# Mutating a nanobody against an MqsA family antitoxin

The target was a type II toxin-antitoxin system MqsA family antitoxin from Bacillota.

Target sequence: MDCIVCKGELIKKEINHIVDIEGQIIIIKNVPAEVCKQCGESFFENQVALRLEQIVEEIRSNKAEITIVNYYDKVA

Starting nanobody binder, numbered sequentially along the chain: QVQLVESGGGLVQTGDSLRLSCAASGRTSSINVMGWFRQAPGKERELVAAINLILRVTYYADFAKGRFTISRDNAKNMLYLRMSSLKPEDTAVYYCAAQTRGLRRTDEEEYDYWGQGTQVTVSS

All structures and binding outcomes here are computed predictions, with no experiment behind them.

## I54M and L103R

The I54M and L103R mutations were predicted to compromise affinity relative to the starting design, which served as the first reference. Binder I54, in CDR2, had rested against target I21, while L103, in CDR3, had lain against target E57 and R60.

The variant could not be placed reliably on the target, so its contacts were unknown. Arginine at 103 may have been repelled by target R60, but the more flexible methionine at 54 could also have contributed. The starting design remained the reference.

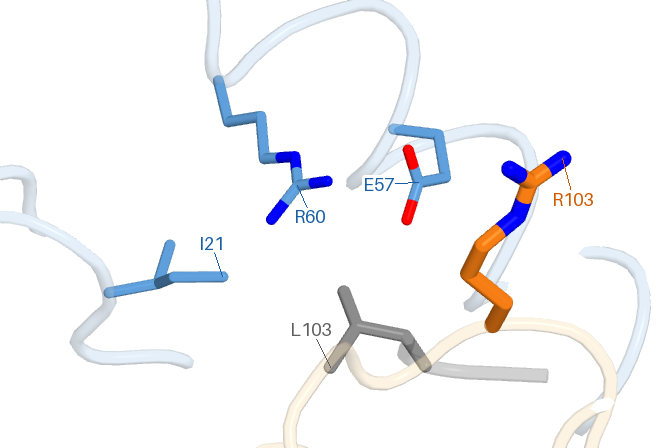
L103R is overlaid on the earlier pose near target I21, E57 and R60, with the old side chain in gray, the new one in orange and target residues in blue. The close-ups each come from a single predicted structure, whose polar contacts are dashed; the description keeps to bonds found in a majority of the models.

## N52F and L55F

With N52F and L55F, the binder's modelled hold on the target loosened greatly. Both positions lie in CDR2. N52 had only grazed target E53, whereas L55 had made a backbone hydrogen bond to target H17 and nestled against V19, E53 and V56.

No dependable pose emerged. Two rigid rings might have been hard to accommodate in this loop, although their effects could not be separated. Neither mutation was kept.

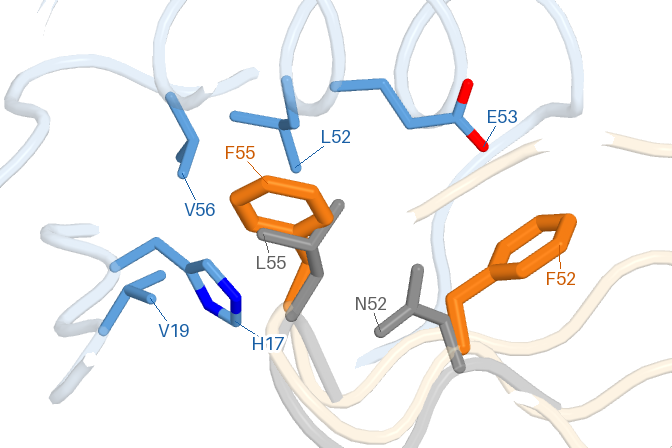
L55F and N52F are superimposed on the earlier pose beside target H17, V19, L52, E53 and V56.

## L55F and R56H

L55F and R56H, compared with the reference, were predicted to reduce affinity sharply. Binder R56 had hydrogen-bonded to the backbone of target I18, so together with L55 it had tied CDR2 to a target strand.

Again the binding geometry was unresolved. Histidine is shorter than arginine and might not have reached I18. L55F had now appeared in two much poorer variants, which made it suspect without isolating it. The reference stood.

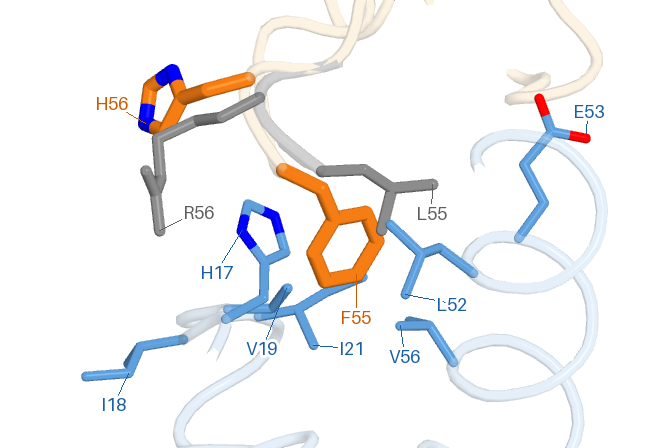
L55F and R56H are laid onto the earlier pose among target residues including H17, I18, V19 and V56.

## L55W and R105H

The L55W and R105H mutations were predicted to leave affinity about the same, though the pose shifted. Binder W55 hydrogen-bonded to target H17 and lay against H17, F44, L52, E53 and V56. In CDR3, R105 had touched target L50 and made a backbone hydrogen bond to E53; H105 had a hydrogen bond to E53 without the L50 contact.

The shift cost the contacts of binder I54 with target I21, R56 with I18, and V57 with F44. In exchange, binder R56 and R101 formed salt bridges with target E41 and E22, respectively. These gains may have offset the losses, and bulk alone evidently did not rule out a residue at 55. The variant was not carried forward.

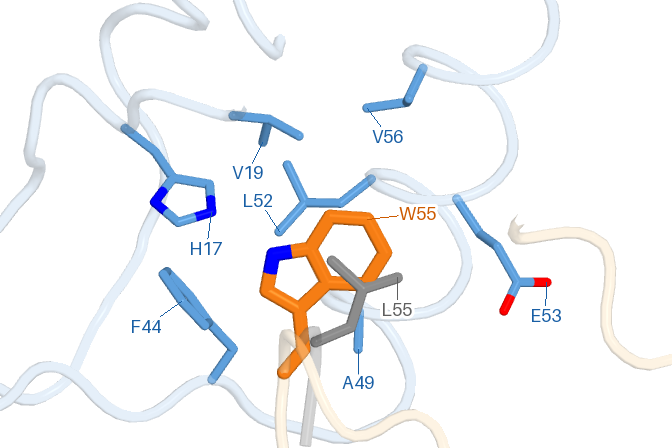
L55W is shown with the old binder laid onto the new pose, near target residues including H17, F44, L52 and V56.

## L55M and V57Y

With L55M and V57Y, the predicted grip on the target weakened. Binder V57, in CDR2, had sat against target F44 and A49, adjoining the patch covered by L55.

This variant had no trustworthy pose. Tyrosine may have been too large for the space that valine filled, or methionine may have matched the leucine site less well. The reference was unchanged.

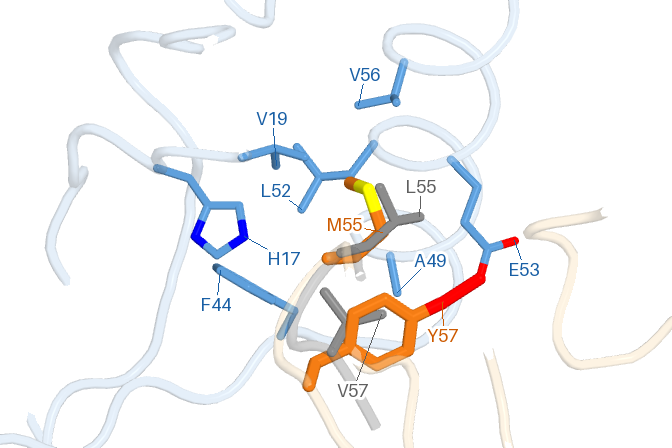
L55M and V57Y are shown with target residues including V19, F44, A49 and V56.

## L103F and R105I

L103F and R105I, compared with the reference, were predicted to enhance affinity greatly. Binder F103 kept leucine's contacts with target E57 and R60 and also reached V56. I105 gave up the L50 contact but preserved the backbone hydrogen bond to target E53 and settled against that residue.

CDR2 adjusted too. Binder N52 gained a hydrogen bond to target E53, and L55 reached L52. Binder Y59 lost its A49 contact and its hydrogen bond to E53, but came to rest against N46.

Charged residues such as glutamate and arginine have nonpolar stems, so hydrophobic side chains can plausibly fit along this target helix despite its charges. Neither mutation could be credited alone, and the pair entered the new reference.

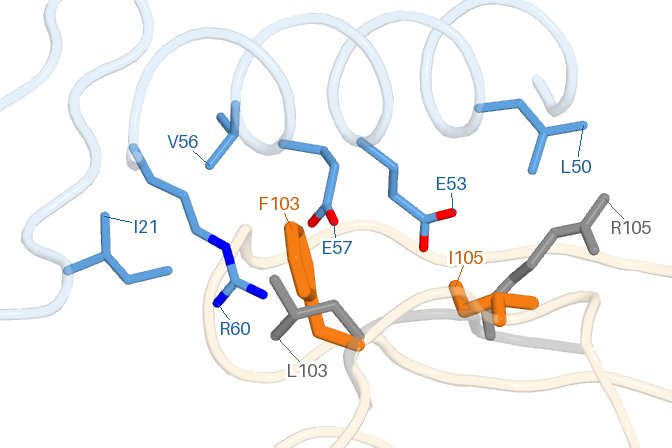
L103F and R105I are shown with target I21, L50, E53, V56, E57 and R60.

## L55R and R104K

The L55R and R104K mutations were predicted to compromise affinity severely. Binder L55 had been surrounded by target V19, L52, E53 and V56, and R104, in CDR3, had leaned against E53 and E57.

The variant lacked a credible pose. R104K conserved charge, whereas L55R introduced one at a largely hydrophobic site, making L55R the likelier cause. Both were discarded.

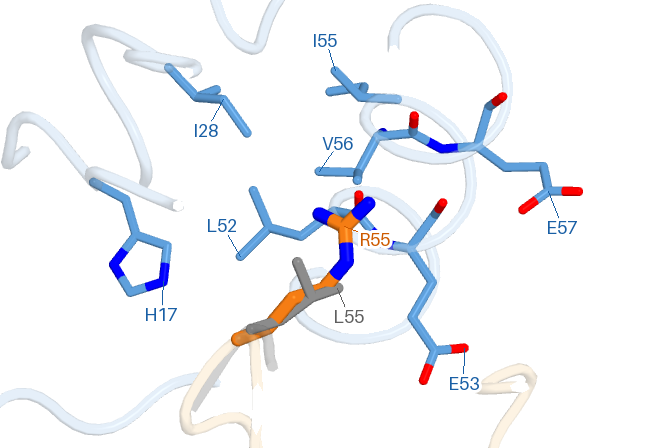
L55R is overlaid on the earlier pose among target residues including H17, L52, E53 and V56.

## I54V and Y59F

With I54V and Y59F, the modelled hold on the target was essentially unchanged. The shorter binder V54 still touched target I21, and F59, in CDR2, lay against target N46 and L50 just as tyrosine had.

The hydroxyl at 59 therefore seemed dispensable in this setting, with the ring supplying the useful surface. The reference kept I54 and Y59.

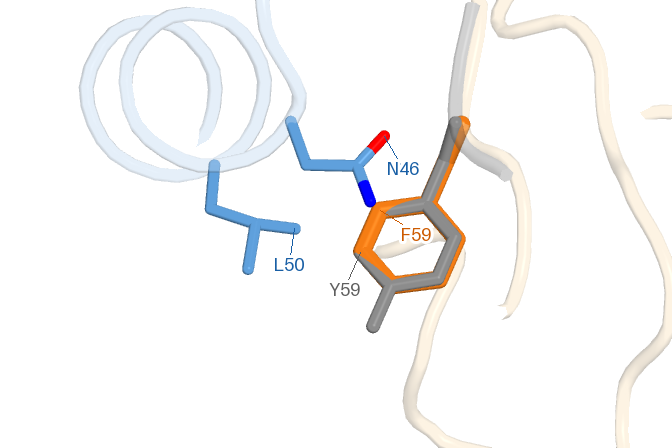
Y59F is shown beside target N46 and L50.

## V33I and I105M

V33I and I105M, compared with the reference, were predicted to enhance affinity. Binder V33, in CDR1, had made no consistent target contact, while I33 just brushed target E53. M105 retained both the backbone hydrogen bond to E53 and the close fit against it. Nearby, binder R104 gained a salt bridge with target E57.

The changes at the mutated sites were too small to explain the gain clearly, though a subtle reseating of CDR3 may have helped. Both mutations were carried into the new reference.

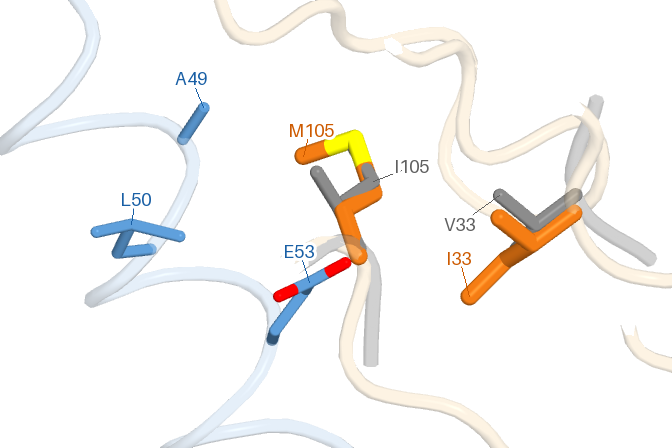
I105M and V33I are shown with target A49, L50 and E53.

## N52V and Y59D

The N52V and Y59D mutations were predicted to weaken binding drastically. Binder N52 had been hydrogen-bonded to target E53, and Y59 had covered N46 and L50.

No reliable arrangement was found for the complex. Valine's side chain cannot form hydrogen bonds, and aspartate offers a small charged group in place of a broad ring, so either could have been damaging. The reference stayed as it was.

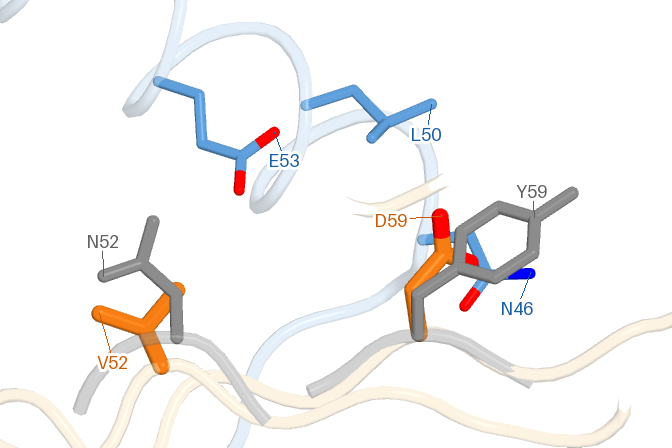
N52V and Y59D are placed on the earlier pose near target N46, L50 and E53.

## N32K and F103L

With N32K and F103L, the predicted hold on the target stayed about level. Binder N32, in CDR1, had had no lasting target contact, and K32 brought a positive charge close to target R60. In the current reference, F103 touched target I21, E53, V56 and R60; L103 retained only I21 and R60.

These contacts did not explain the lack of a penalty. The result hinted that the earlier large gain had not depended on phenylalanine alone. Neither mutation was adopted.

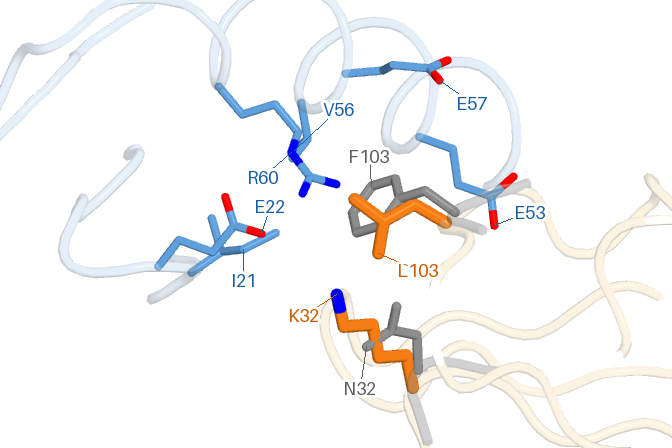
F103L and N32K are shown with target I21, E22, E53, V56, E57 and R60.

## Y59E and F103L

Y59E and F103L, compared with the reference, were predicted to reduce affinity greatly. Binder L103 again touched target I21 and R60. E59 stayed against target N46 and hydrogen-bonded to it, but left L50, and binder T106 in CDR3 lost its L50 contact as well.

Because F103L had been tolerated alongside N32K, Y59E was the more probable cause. A new hydrogen bond apparently could not make up for uncovering L50. The variant was set aside.

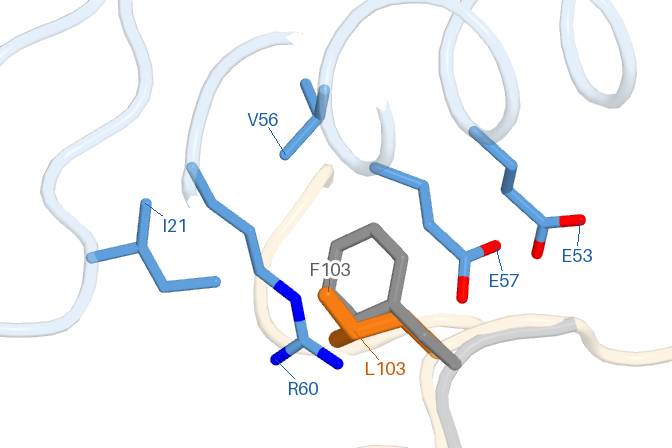
F103L is shown beside target I21, E53, V56, E57 and R60.

## N52I and R56H

The N52I and R56H mutations were predicted to compromise affinity heavily. Binder I52 touched target E53 but could not replace asparagine's hydrogen bond, and H56 lost the bond to the I18 backbone without finding another stable contact.

Binder L55 also drew away from target L52 and E53, and F103 from I21. A salt bridge from binder R104 to target E53 and a contact from M105 to A49 appeared, but seemingly did not compensate. The polar links may have helped seat the hydrophobic residues around them. The reference was retained.

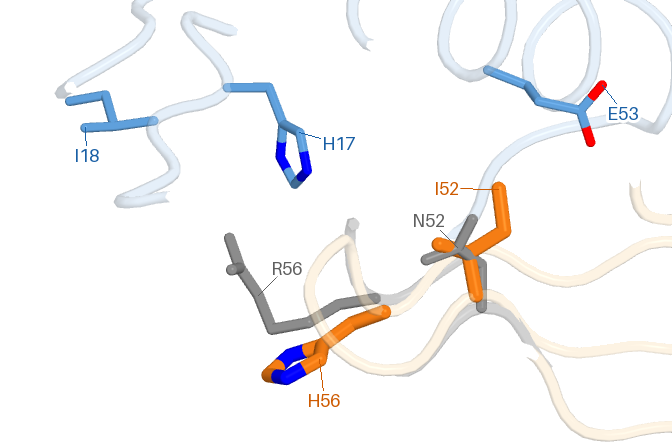
R56H and N52I are shown with target H17, I18 and E53.

## F103M and R104K

With F103M and R104K, the computed hold on the target hardly changed. Binder M103 only skimmed target I21, E53, E57 and R60, in place of phenylalanine's closer fit. K104 lost arginine's salt bridge with E57 and merely grazed E53.

The thinner contacts did not account for this outcome, but it suggested that neither the ring nor the salt bridge was essential. The reference kept F103 and R104.

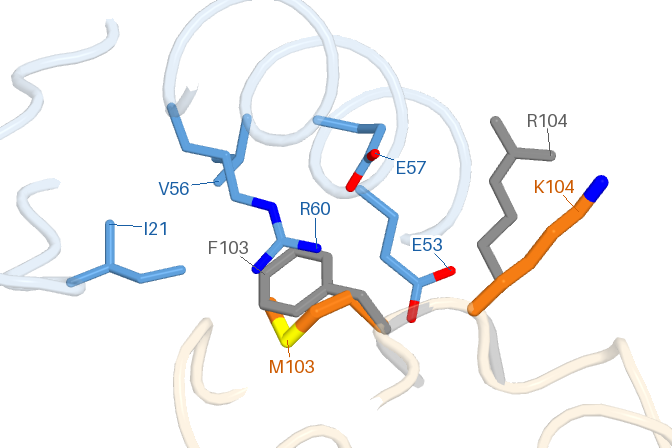
F103M and R104K are shown with target I21, E53, V56, E57 and R60.

## V57E and T58I

V57E and T58I, compared with the reference, were predicted to lower affinity steeply. Binder E57 still touched target A49, but lost valine's contact with F44 and placed a negative charge near target E53. At binder position 58, also in CDR2, threonine and isoleucine alike made only glancing contact with target F44, N46 and A49.

Lost hydrophobic contact and charge repulsion pointed to V57E, although T58I might have disturbed the binder's own structure. Neither was kept.

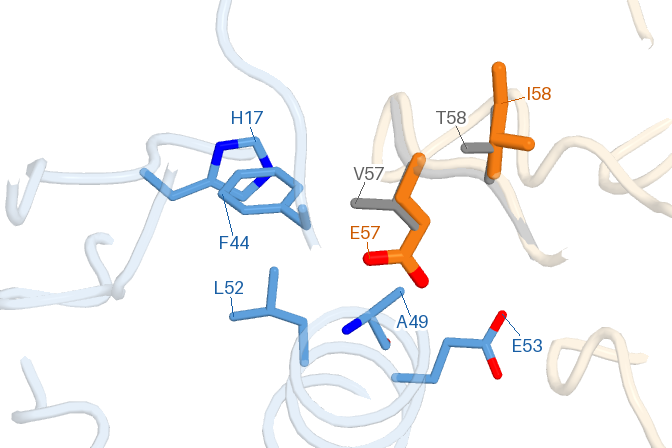
V57E and T58I are shown near target H17, F44, A49, L52 and E53.

## Y59R and R104K

The Y59R and R104K mutations were predicted to cost a great deal of affinity. Binder R59 touched target N46 but no longer L50, and K104 again traded the E57 salt bridge for a faint contact with E53. Binder N52 lost its hydrogen bond to target E53, and T106 lost L50.

R104K had been tolerated alongside F103M, which implicated Y59R. Aspartate, glutamate and arginine at 59 had all appeared in much poorer variants, while phenylalanine had not, suggesting a need for an uncharged ring rather than either charge. The reference was not replaced.

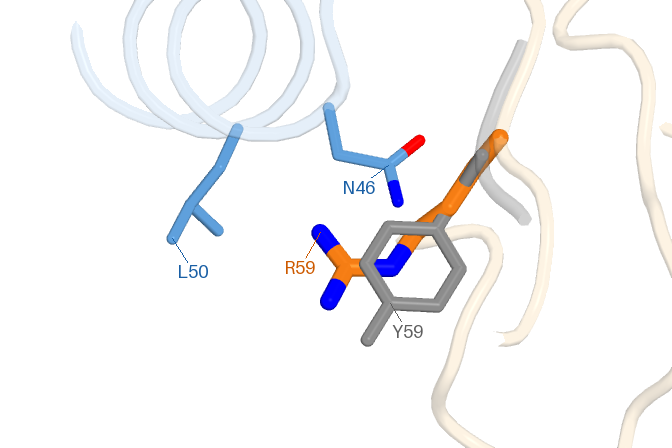
Y59R is shown beside target N46 and L50.

## What the target wants from a binder

The best design carried V33I, L103F and R105M, the last reached by way of isoleucine. Its modelled interface was confident, and its predicted binding was far better than that of the start.

Final sequence: QVQLVESGGGLVQTGDSLRLSCAASGRTSSINIMGWFRQAPGKERELVAAINLILRVTYYADFAKGRFTISRDNAKNMLYLRMSSLKPEDTAVYYCAAQTRGFRMTDEEEYDYWGQGTQVTVSS

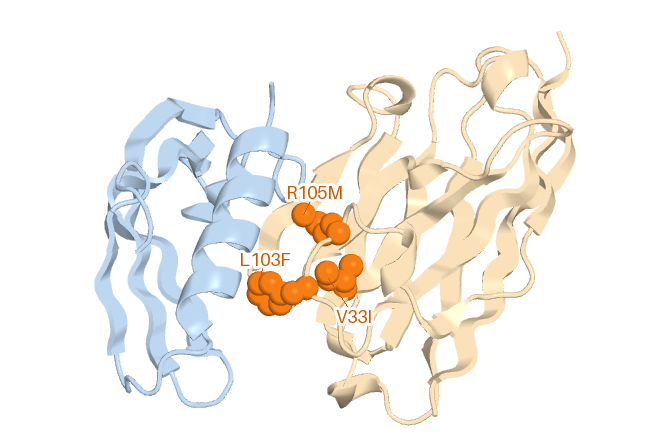
The final complex is shown with the target in pale blue, the binder in pale orange and the side chains that differ from the start as orange spheres.

The predictions favored a hydrophobic CDR2 surface held in place by hydrogen bonds. On the binder, that meant leucine at 55 against target V19, L52, E53 and V56, a compact nonpolar residue at 57 against F44 and A49, and an aromatic ring at 59 over N46 and L50. Isoleucine or valine at 54 served for target I21. The polar links ran from binder N52 to target E53 and from R56 to the I18 backbone, with backbone hydrogen bonds joining binder L55 to target H17 and framework Y60 to N46.

In CDR3, the predictions favored hydrophobic side chains along the target helix, with phenylalanine at 103 near I21, V56 and R60, and methionine at 105 against E53, where it also made a backbone hydrogen bond. Binder T106 helped cover target L50, and I33 in CDR1 accompanied M105. This loop seemed more forgiving, accepting leucine or methionine at 103 and lysine at 104.

The predictions disfavored variants with a charge at binder 55, 57 or 59, arginine at 103, a hydrophobic replacement for N52, or histidine in place of R56. Replacing L55 looked risky in general, with only tryptophan tolerated, and that in a shifted pose. Since every variant carried a pair of mutations, these preferences for single positions remain inferences.